Side-chain replacements in a minibinder against a Clonostachys PEBP-like protein

The starting design was a helical minibinder of 75 residues that lay against a PEBP-like protein from Clonostachys, mainly along the target's loops. All structures and binding changes described here were computed, and none was observed experimentally.

Target sequence: MSQTPPGYKYSTDQALTVTVANAAVAPGSYVPIQTLSEPVASPGLDFSNISSTSAHVVVMLDLDPPLADEDRKYAPLLHWLTAIPSGVSSLAANDTTTEAIAPYVPPQPPAGSAPHRYVTLLLKDTRDKFSAPAGFEGPYEDLFARVNFDLDGFIKAGGFEIEAAHWFTTKPAE

Starting design: KKEKSAEFVAELGKAAAKAFEELAEQGKSPSEIWKEMARRMLKRFSEYSEELVRDDLYLIFLGLLAKYQRRKAAQ

Structure prediction before any mutation:
Amino acid sequence: MSQTPPGYKYSTDQALTVTVANAAVAPGSYVPIQTLSEPVASPGLDFSNISSTSAHVVVMLDLDPPLADEDRKYAPLLHWLTAIPSGVSSLAANDTTTEAIAPYVPPQPPAGSAPHRYVTLLLKDTRDKFSAPAGFEGPYEDLFARVNFDLDGFIKAGGFEIEAAHWFTTKPAE
Amino acid sequence: KKEKSAEFVAELGKAAAKAFEELAEQGKSPSEIWKEMARRMLKRFSEYSEELVRDDLYLIFLGLLAKYQRRKAAQ
């Protein structure tokens, strides 16, 4: 079973476990925005099911900004980009032990939008030490730098390989 | 309606940051902050199209929200 949205260019059968508000989020499920906002925190990740000792890169994307089927002009929007050292197979919720290349931005589809699809990719990184590929250094504090994130270019430039994925949807509060 | 300018972006960013801090201090949720911030900026910047204001404001809002989260985590 694919762990990415139907019709998405990238696919894998390998699941990444994503935990929000102390509960694993079922792949492809709808998550109420209140669950993602109370508190606002990066999700926990578990990928101990993967037989690999490599380093990893985590990329979280919104596939539908700003208004889903009406207007996806900002898609994909980079919500999180962080490196995970070799030998590490999980990340605690609201991790503060590593410095993300693109700090976590919580899902917050704007009022009036249909649901947005949020994809988290776990990429295998075979290099000794992560360095952002040329053109992907950021800074990413300015969200205008995160618009139309070139995922294909990022994967190619870093020589990354998709190892696992997760996705969910959420929509604006009523 | 007026076209986007560097002055518009700077003024929208300043007004949005002020509104965000005020609403966050009141304990508003991120959804509540977005709704009220959008209402204020659409009114204040009414000489610009609603699409331009909403689109730029959304990216500014997400940046402010992410920054706020990092500050709370560091406390």

Helix 3 of the binder made most of the contacts. Its E51 and D55 paired with target K73, its L59 and L62 lay on a hydrophobic patch around target L143, and its Y58 reached target Q108 and P110. Helix 2 added contacts at the edges. Each candidate was made from the working design, the best so far, and compared with it.

The first candidate was P30L+D56E. Binder P30 had rested on target S37, and binder D56 on target F144. Predicted affinity decreased sharply, and no reliable bound arrangement emerged. Either larger side chain may have fitted poorly, but their effects could not be separated.

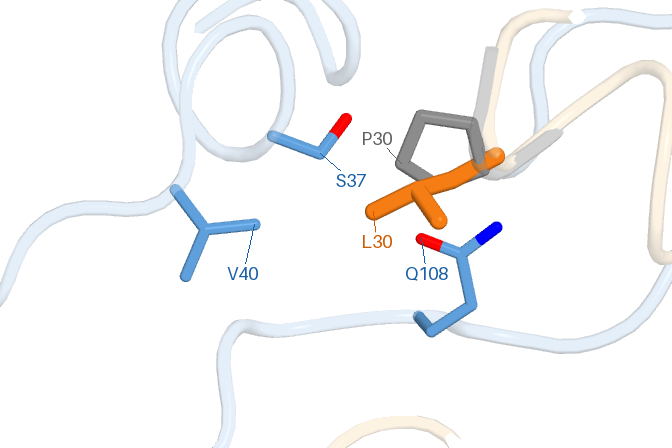
P30L near target S37, V40 and Q108, with the old side chain in gray, the new one in orange and target residues in blue. Only one of the repeated predictions is pictured each time, with dashes for its possible hydrogen bonds; the discussion ignores those that don't recur across predictions.

D56N+F61Y changed the same neighbor of target F144, along with a ring that lay against target Q108. The pair was predicted to boost binding and became the working design. Binder N56 stayed on F144, while Y61 kept the ring contact and added a hydrogen bond to Q108. Binder V9 also reached F144, and P30 left target S37. Both the new hydrogen bond and the removal of a charge beside an aromatic ring could have helped.

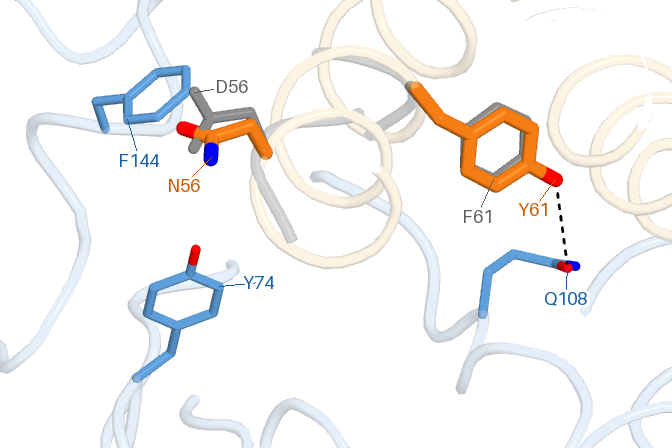
D56N+F61Y with target Y74, Q108 and F144.

In E51A+Y58L, the binder gave up a salt bridge to target K73 and a tyrosine that touched target Q108 and P110 and hydrogen-bonded to the Q108 backbone. The predicted effect was strongly negative, with no dependable placement on the target. Neither new side chain could supply the former polar interaction, which may explain the loss.

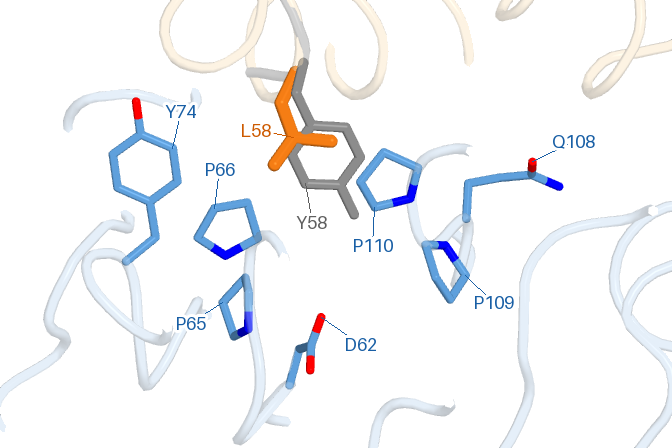
Y58L laid onto the earlier design's pose, near target P66, Y74, Q108 and P110.

E51Y+Q69L replaced that salt-bridging glutamate and a glutamine resting on target V40 and P106. Predicted binding was much weaker. Binder Y51 hydrogen-bonded to target D71 and K73, and L69 kept only V40. Elsewhere, binder W34 left target P110 and V9 left target F144. Neutral hydrogen bonds may have been a poor substitute for the charge pair, though Q69L could also have contributed.

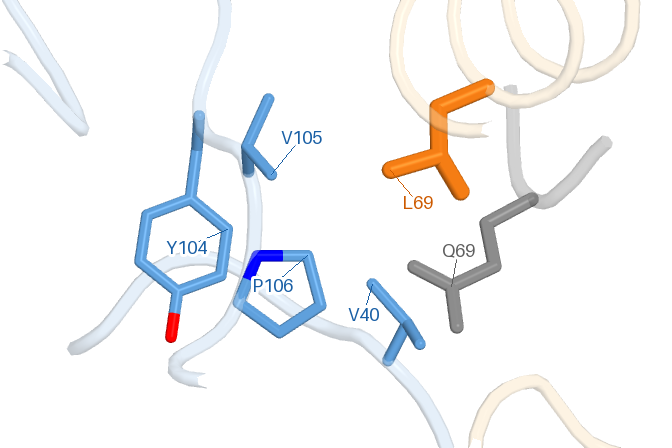
Q69L beside target V40, Y104, V105 and P106.

W34F altered the helix 2 tryptophan that lay on target P110. It was predicted to diminish binding. Binder F34 still touched P110, so the contacts alone did not explain the decrease. Prolines stack well on aromatic rings, and the broader indole may have covered this one better.

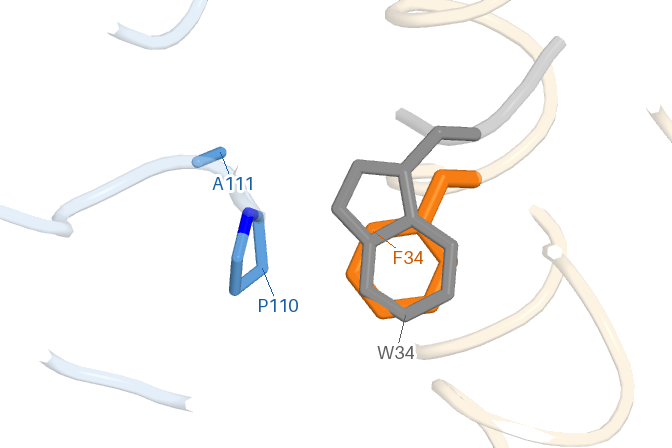
W34F with target P110 and A111.

Next came Y61L+R70F, replacing the tyrosine bonded to target Q108 and an arginine lying on target P103. Predicted affinity decreased greatly. Neither new residue held a steady contact, and the binder shifted, losing its contacts with target P110 through W34 and target F144 through V9. Losing the hold on Q108 was one plausible cause, and the new phenylalanine was another.

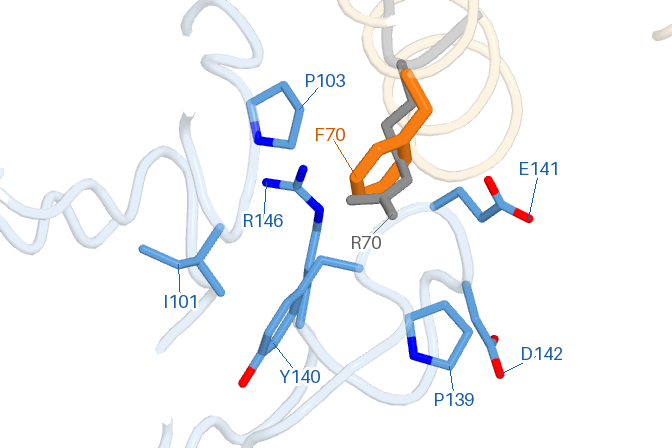
R70F near target I101, P103 and R146, with the old binder laid onto the new pose.

D55N neutralized an aspartate that formed a salt bridge with target K73, sat near the like-charged target D71 and made a backbone hydrogen bond with target Y74. The predicted effect was large and negative. Binder N55 merely rested on Y74, and binder Y61 lost its hydrogen bond to target Q108. Because the side chain barely changed in size, the result suggested that attraction to K73 outweighed any repulsion from D71.

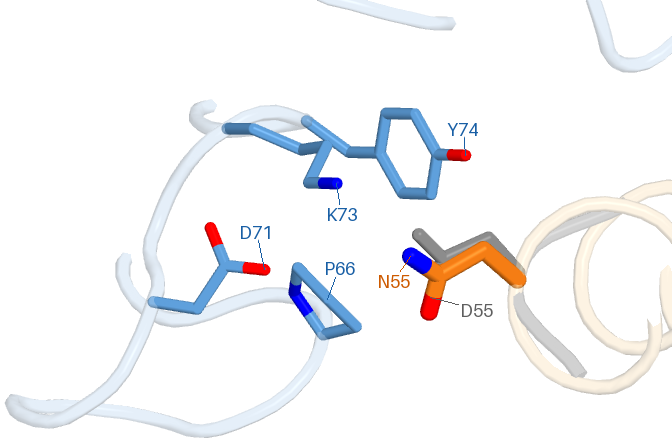
D55N among target P66, D71, K73 and Y74.

I60M+L62H changed an isoleucine on target F144 and a leucine on target V105 and L143. The combination was predicted to diminish binding severely, and the binder found no convincing position. A polar imidazole probably suited this hydrophobic patch poorly, although the methionine's share was unknown.

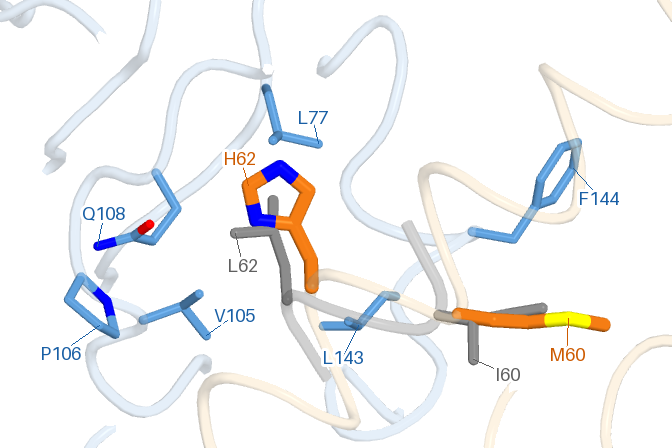
I60M+L62H with target L77, V105, L143 and F144.

L42V+L65H combined a helix 2 position that had no steady target contact with a leucine on target P106 and Q108. Predicted affinity increased, and both replacements were carried forward. Binder V42 stayed clear of the target and H65 kept the leucine's partners. Binder K35 gained target A111 and Y58 gained target P66, while R70 left target P103. Histidine may have suited the partly polar surface, or valine may have adjusted the packing between the binder's helices.

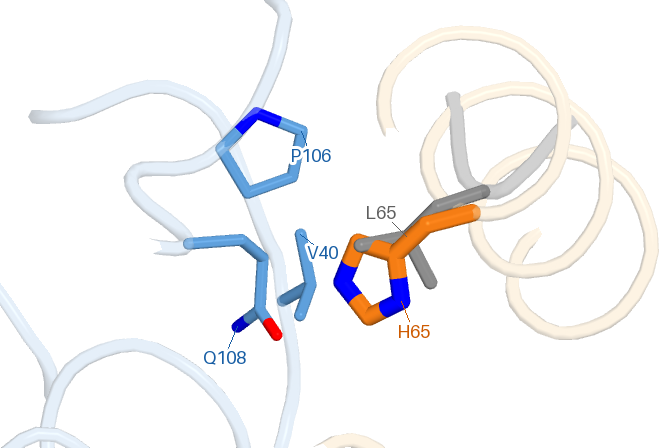
L65H beside target V40, P106 and Q108.

E51Y+L62W put aromatic rings in place of the glutamate paired with target K73 and the leucine that now touched target Q108 and L143. Predicted binding was far weaker, and the modelled complex was unreliable. Tryptophan may have been too bulky, but the salt bridge had been removed as well.

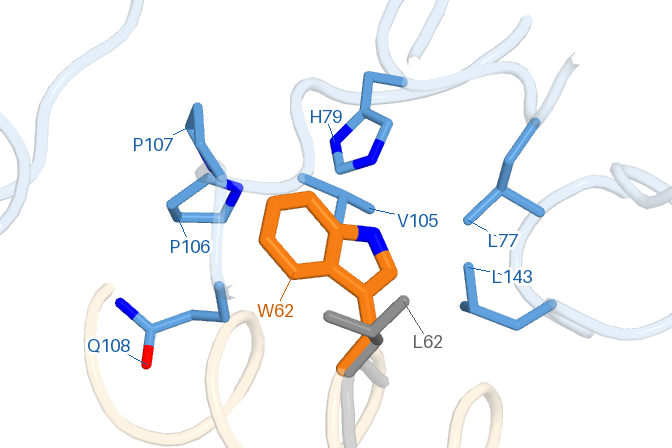
L62W laid onto the earlier design's pose, near target L77, H79, V105 and L143.

L62F changed only that leucine on target Q108 and L143. Predicted affinity decreased steeply, again without a trustworthy bound arrangement. Since phenylalanine is also hydrophobic, the site appeared to select for shape, with little room for a rigid ring.

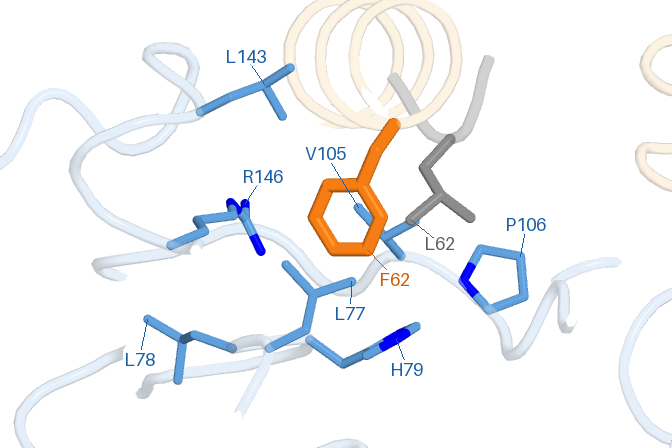
L62F with target L77, H79, V105 and L143.

R54F+L62M replaced the same leucine and an arginine that only grazed target A111. The predicted effect was heavily negative. Binder F54 found no steady partner. M62 kept the leucine's contacts and also reached target L77 and V105, but binder W34 and K35 came away from target P110 and A111. The longer side chain may have disturbed the seating of the binder, though R54F could not be ruled out.

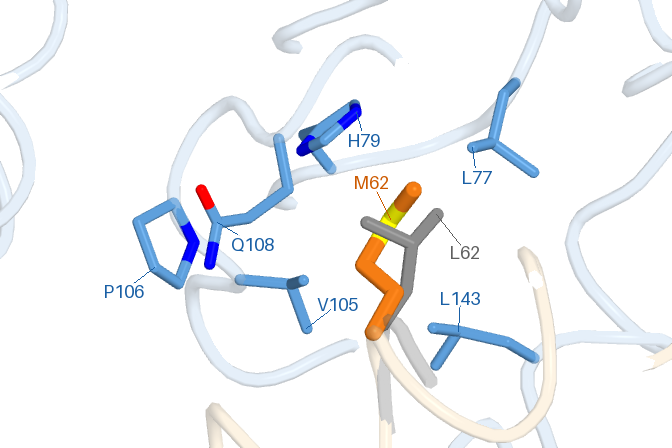
L62M among target L77, V105, Q108 and L143.

Y58S+L62M paired that leucine replacement with one at the tyrosine spanning target P66, Q108 and P110. It was predicted to diminish binding greatly. Binder S58 kept only P110, and M62 extended to target L77, H79 and V105. Binder Y61 lost its hydrogen bond to Q108, and H65 left target P106. Serine was probably too small to span the loops, and the methionine's extra contacts did not appear to compensate.

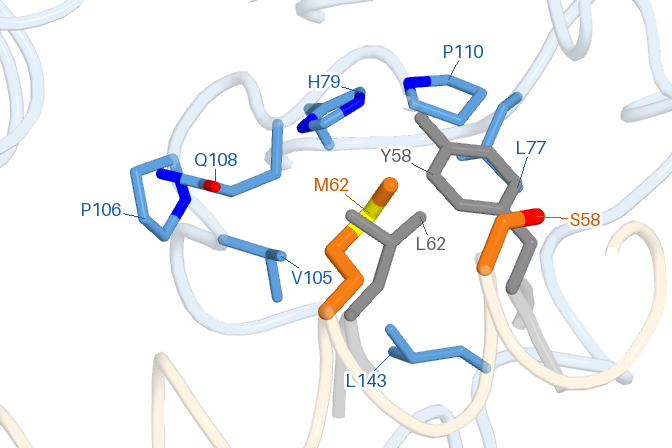
Y58S+L62M with target H79, V105, Q108, P110 and L143.

W34M+Y61D removed the binder's rings from target P110 and A111 and from target Q108, respectively. Predicted binding was much weaker. Binder M34 made no steady contact, and D61 hydrogen-bonded to Q108 without packing against it. The salt bridge from binder E51 to target K73 also disappeared. A hydrogen bond alone apparently could not make up for the loss of both aromatic surfaces.

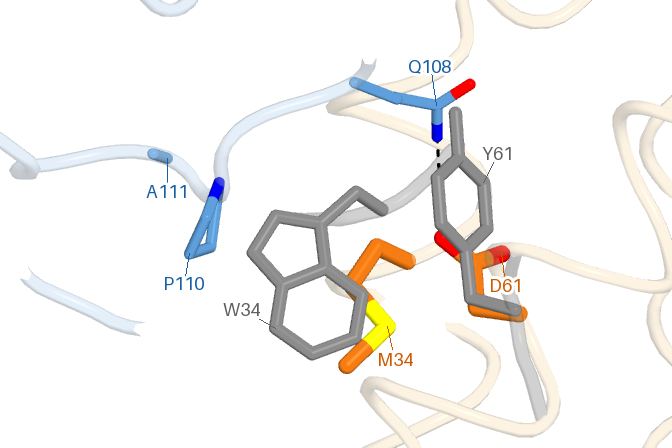
W34M+Y61D with target Q108, P110 and A111.

Q69M changed a glutamine near the end of helix 3 that rested on target V40. The predicted effect was positive, and this became the working design. Binder M69 lay against target P39 and P106, while binder K72 and A73 also reached P39 and R70 reached target A41. A flexible, nonpolar side chain probably fitted between the prolines and helped settle the helix end.

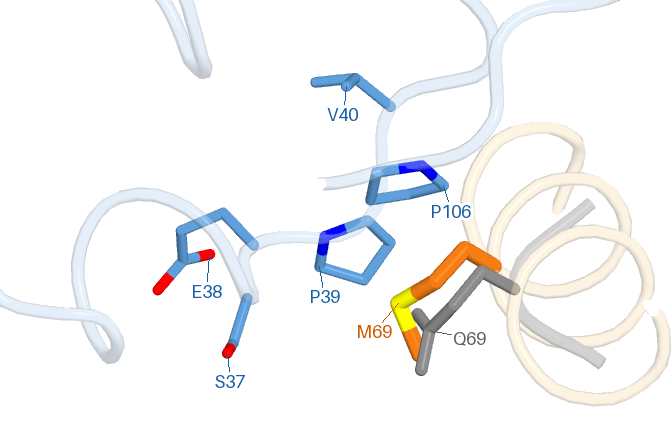
Q69M near target P39, V40 and P106.

E51G+A73P replaced the glutamate paired with target K73 and the binder alanine now touching target P39 and V40. Predicted affinity decreased. Neither new residue kept a steady contact, binder M69 lost both target prolines, and L62 left target V105. Glycine and proline both tend to destabilize helices, which may have added to the cost of the missing salt bridge.

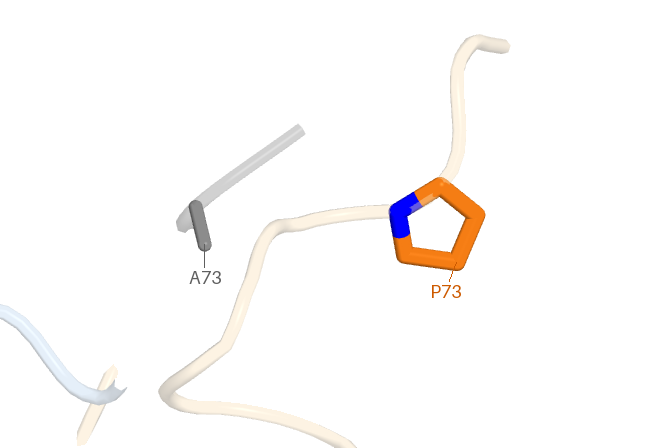
A73P with the old binder laid onto the new pose and no target residue close enough to be drawn.

S31D+Y61I changed a serine that brushed target A173 and E174, together with the tyrosine on target Q108. Predicted binding was weaker. Binder D31 touched A173, while I61 had no steady partner. Binder H65 gained a hydrogen bond to Q108, but Y58 lost its hold on that residue. Isoleucine probably could not stand in for the ring, and an added negative charge near E174 may also have been unfavorable.

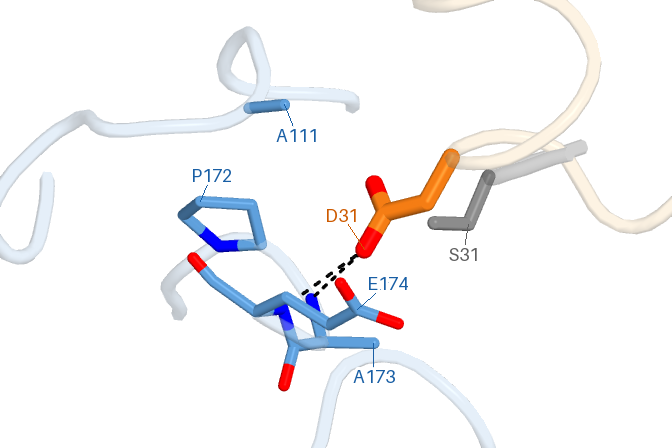
S31D near target A111, A173 and E174.

A66E enlarged an alanine lying against target V105. It was predicted to diminish binding substantially. Binder E66 touched target V105 and P106, but L62 lost V105, L59 lost target L77, and M69 lost target P39 while gaining V40. A long, charged side chain on this nonpolar surface probably pushed the helix out of its close fit.

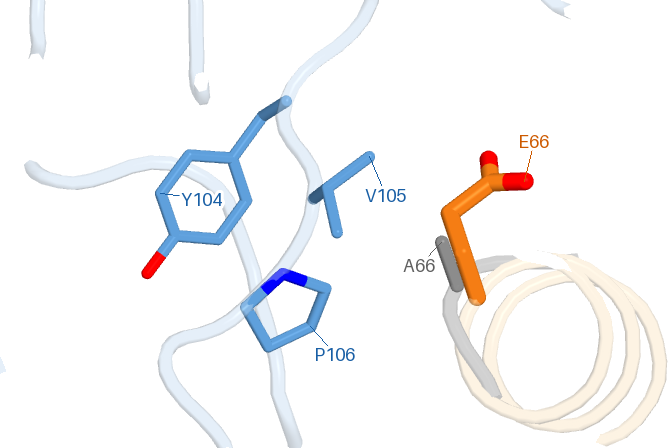
A66E beside target Y104, V105 and P106.

The best design overall therefore carried L42V+D56N+F61Y+L65H+Q69M. Its predicted binding was much stronger than that of the starting design, and its interface was modelled with confidence.

Final design: KKEKSAEFVAELGKAAAKAFEELAEQGKSPSEIWKEMARRMVKRFSEYSEELVRDNLYLIYLGLHAKYMRRKAAQ

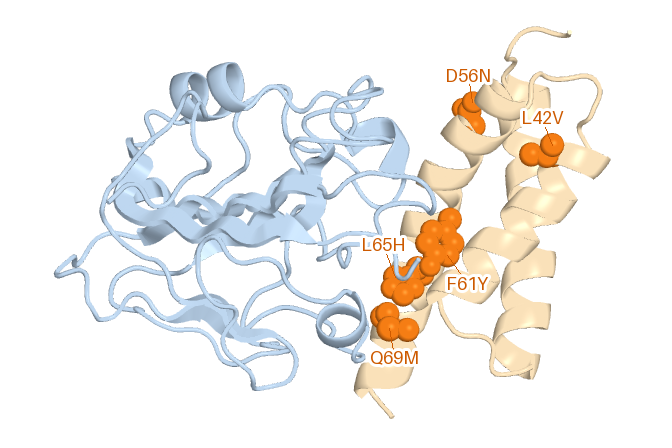
The whole final complex, with the target in pale blue, the binder in pale orange and side chains that differ from the start as orange spheres.

The predictions favored a binder whose third helix joined a charged anchor to a closely fitted hydrophobic center. The anchor called for a negative charge at binder position 55, facing target K73, and probably at 51, which was never changed alone. In the center, binder L59, never varied, covered target Y74, L77, F144 and V147. Leucine was preferred at binder position 62, against target V105 and L143, with a small alanine beside it at 66.

Around target Q108 and P110, the predictions favored aromatic binder residues: tryptophan at 34 and, on evidence from paired replacements, tyrosines at 58 and 61 that could both pack and hydrogen-bond. Methionine was favored at binder position 69, between target P39 and P106. Binder N56, H65 and V42 belonged to improved pairs, so their individual value remained unknown.

The predictions argued against neutralizing binder position 55, putting a ring at 62, adding bulk and charge at 66, or shrinking the ring at 34. Extra contacts at one residue were a poor guide when they came with lost contacts elsewhere along the interface.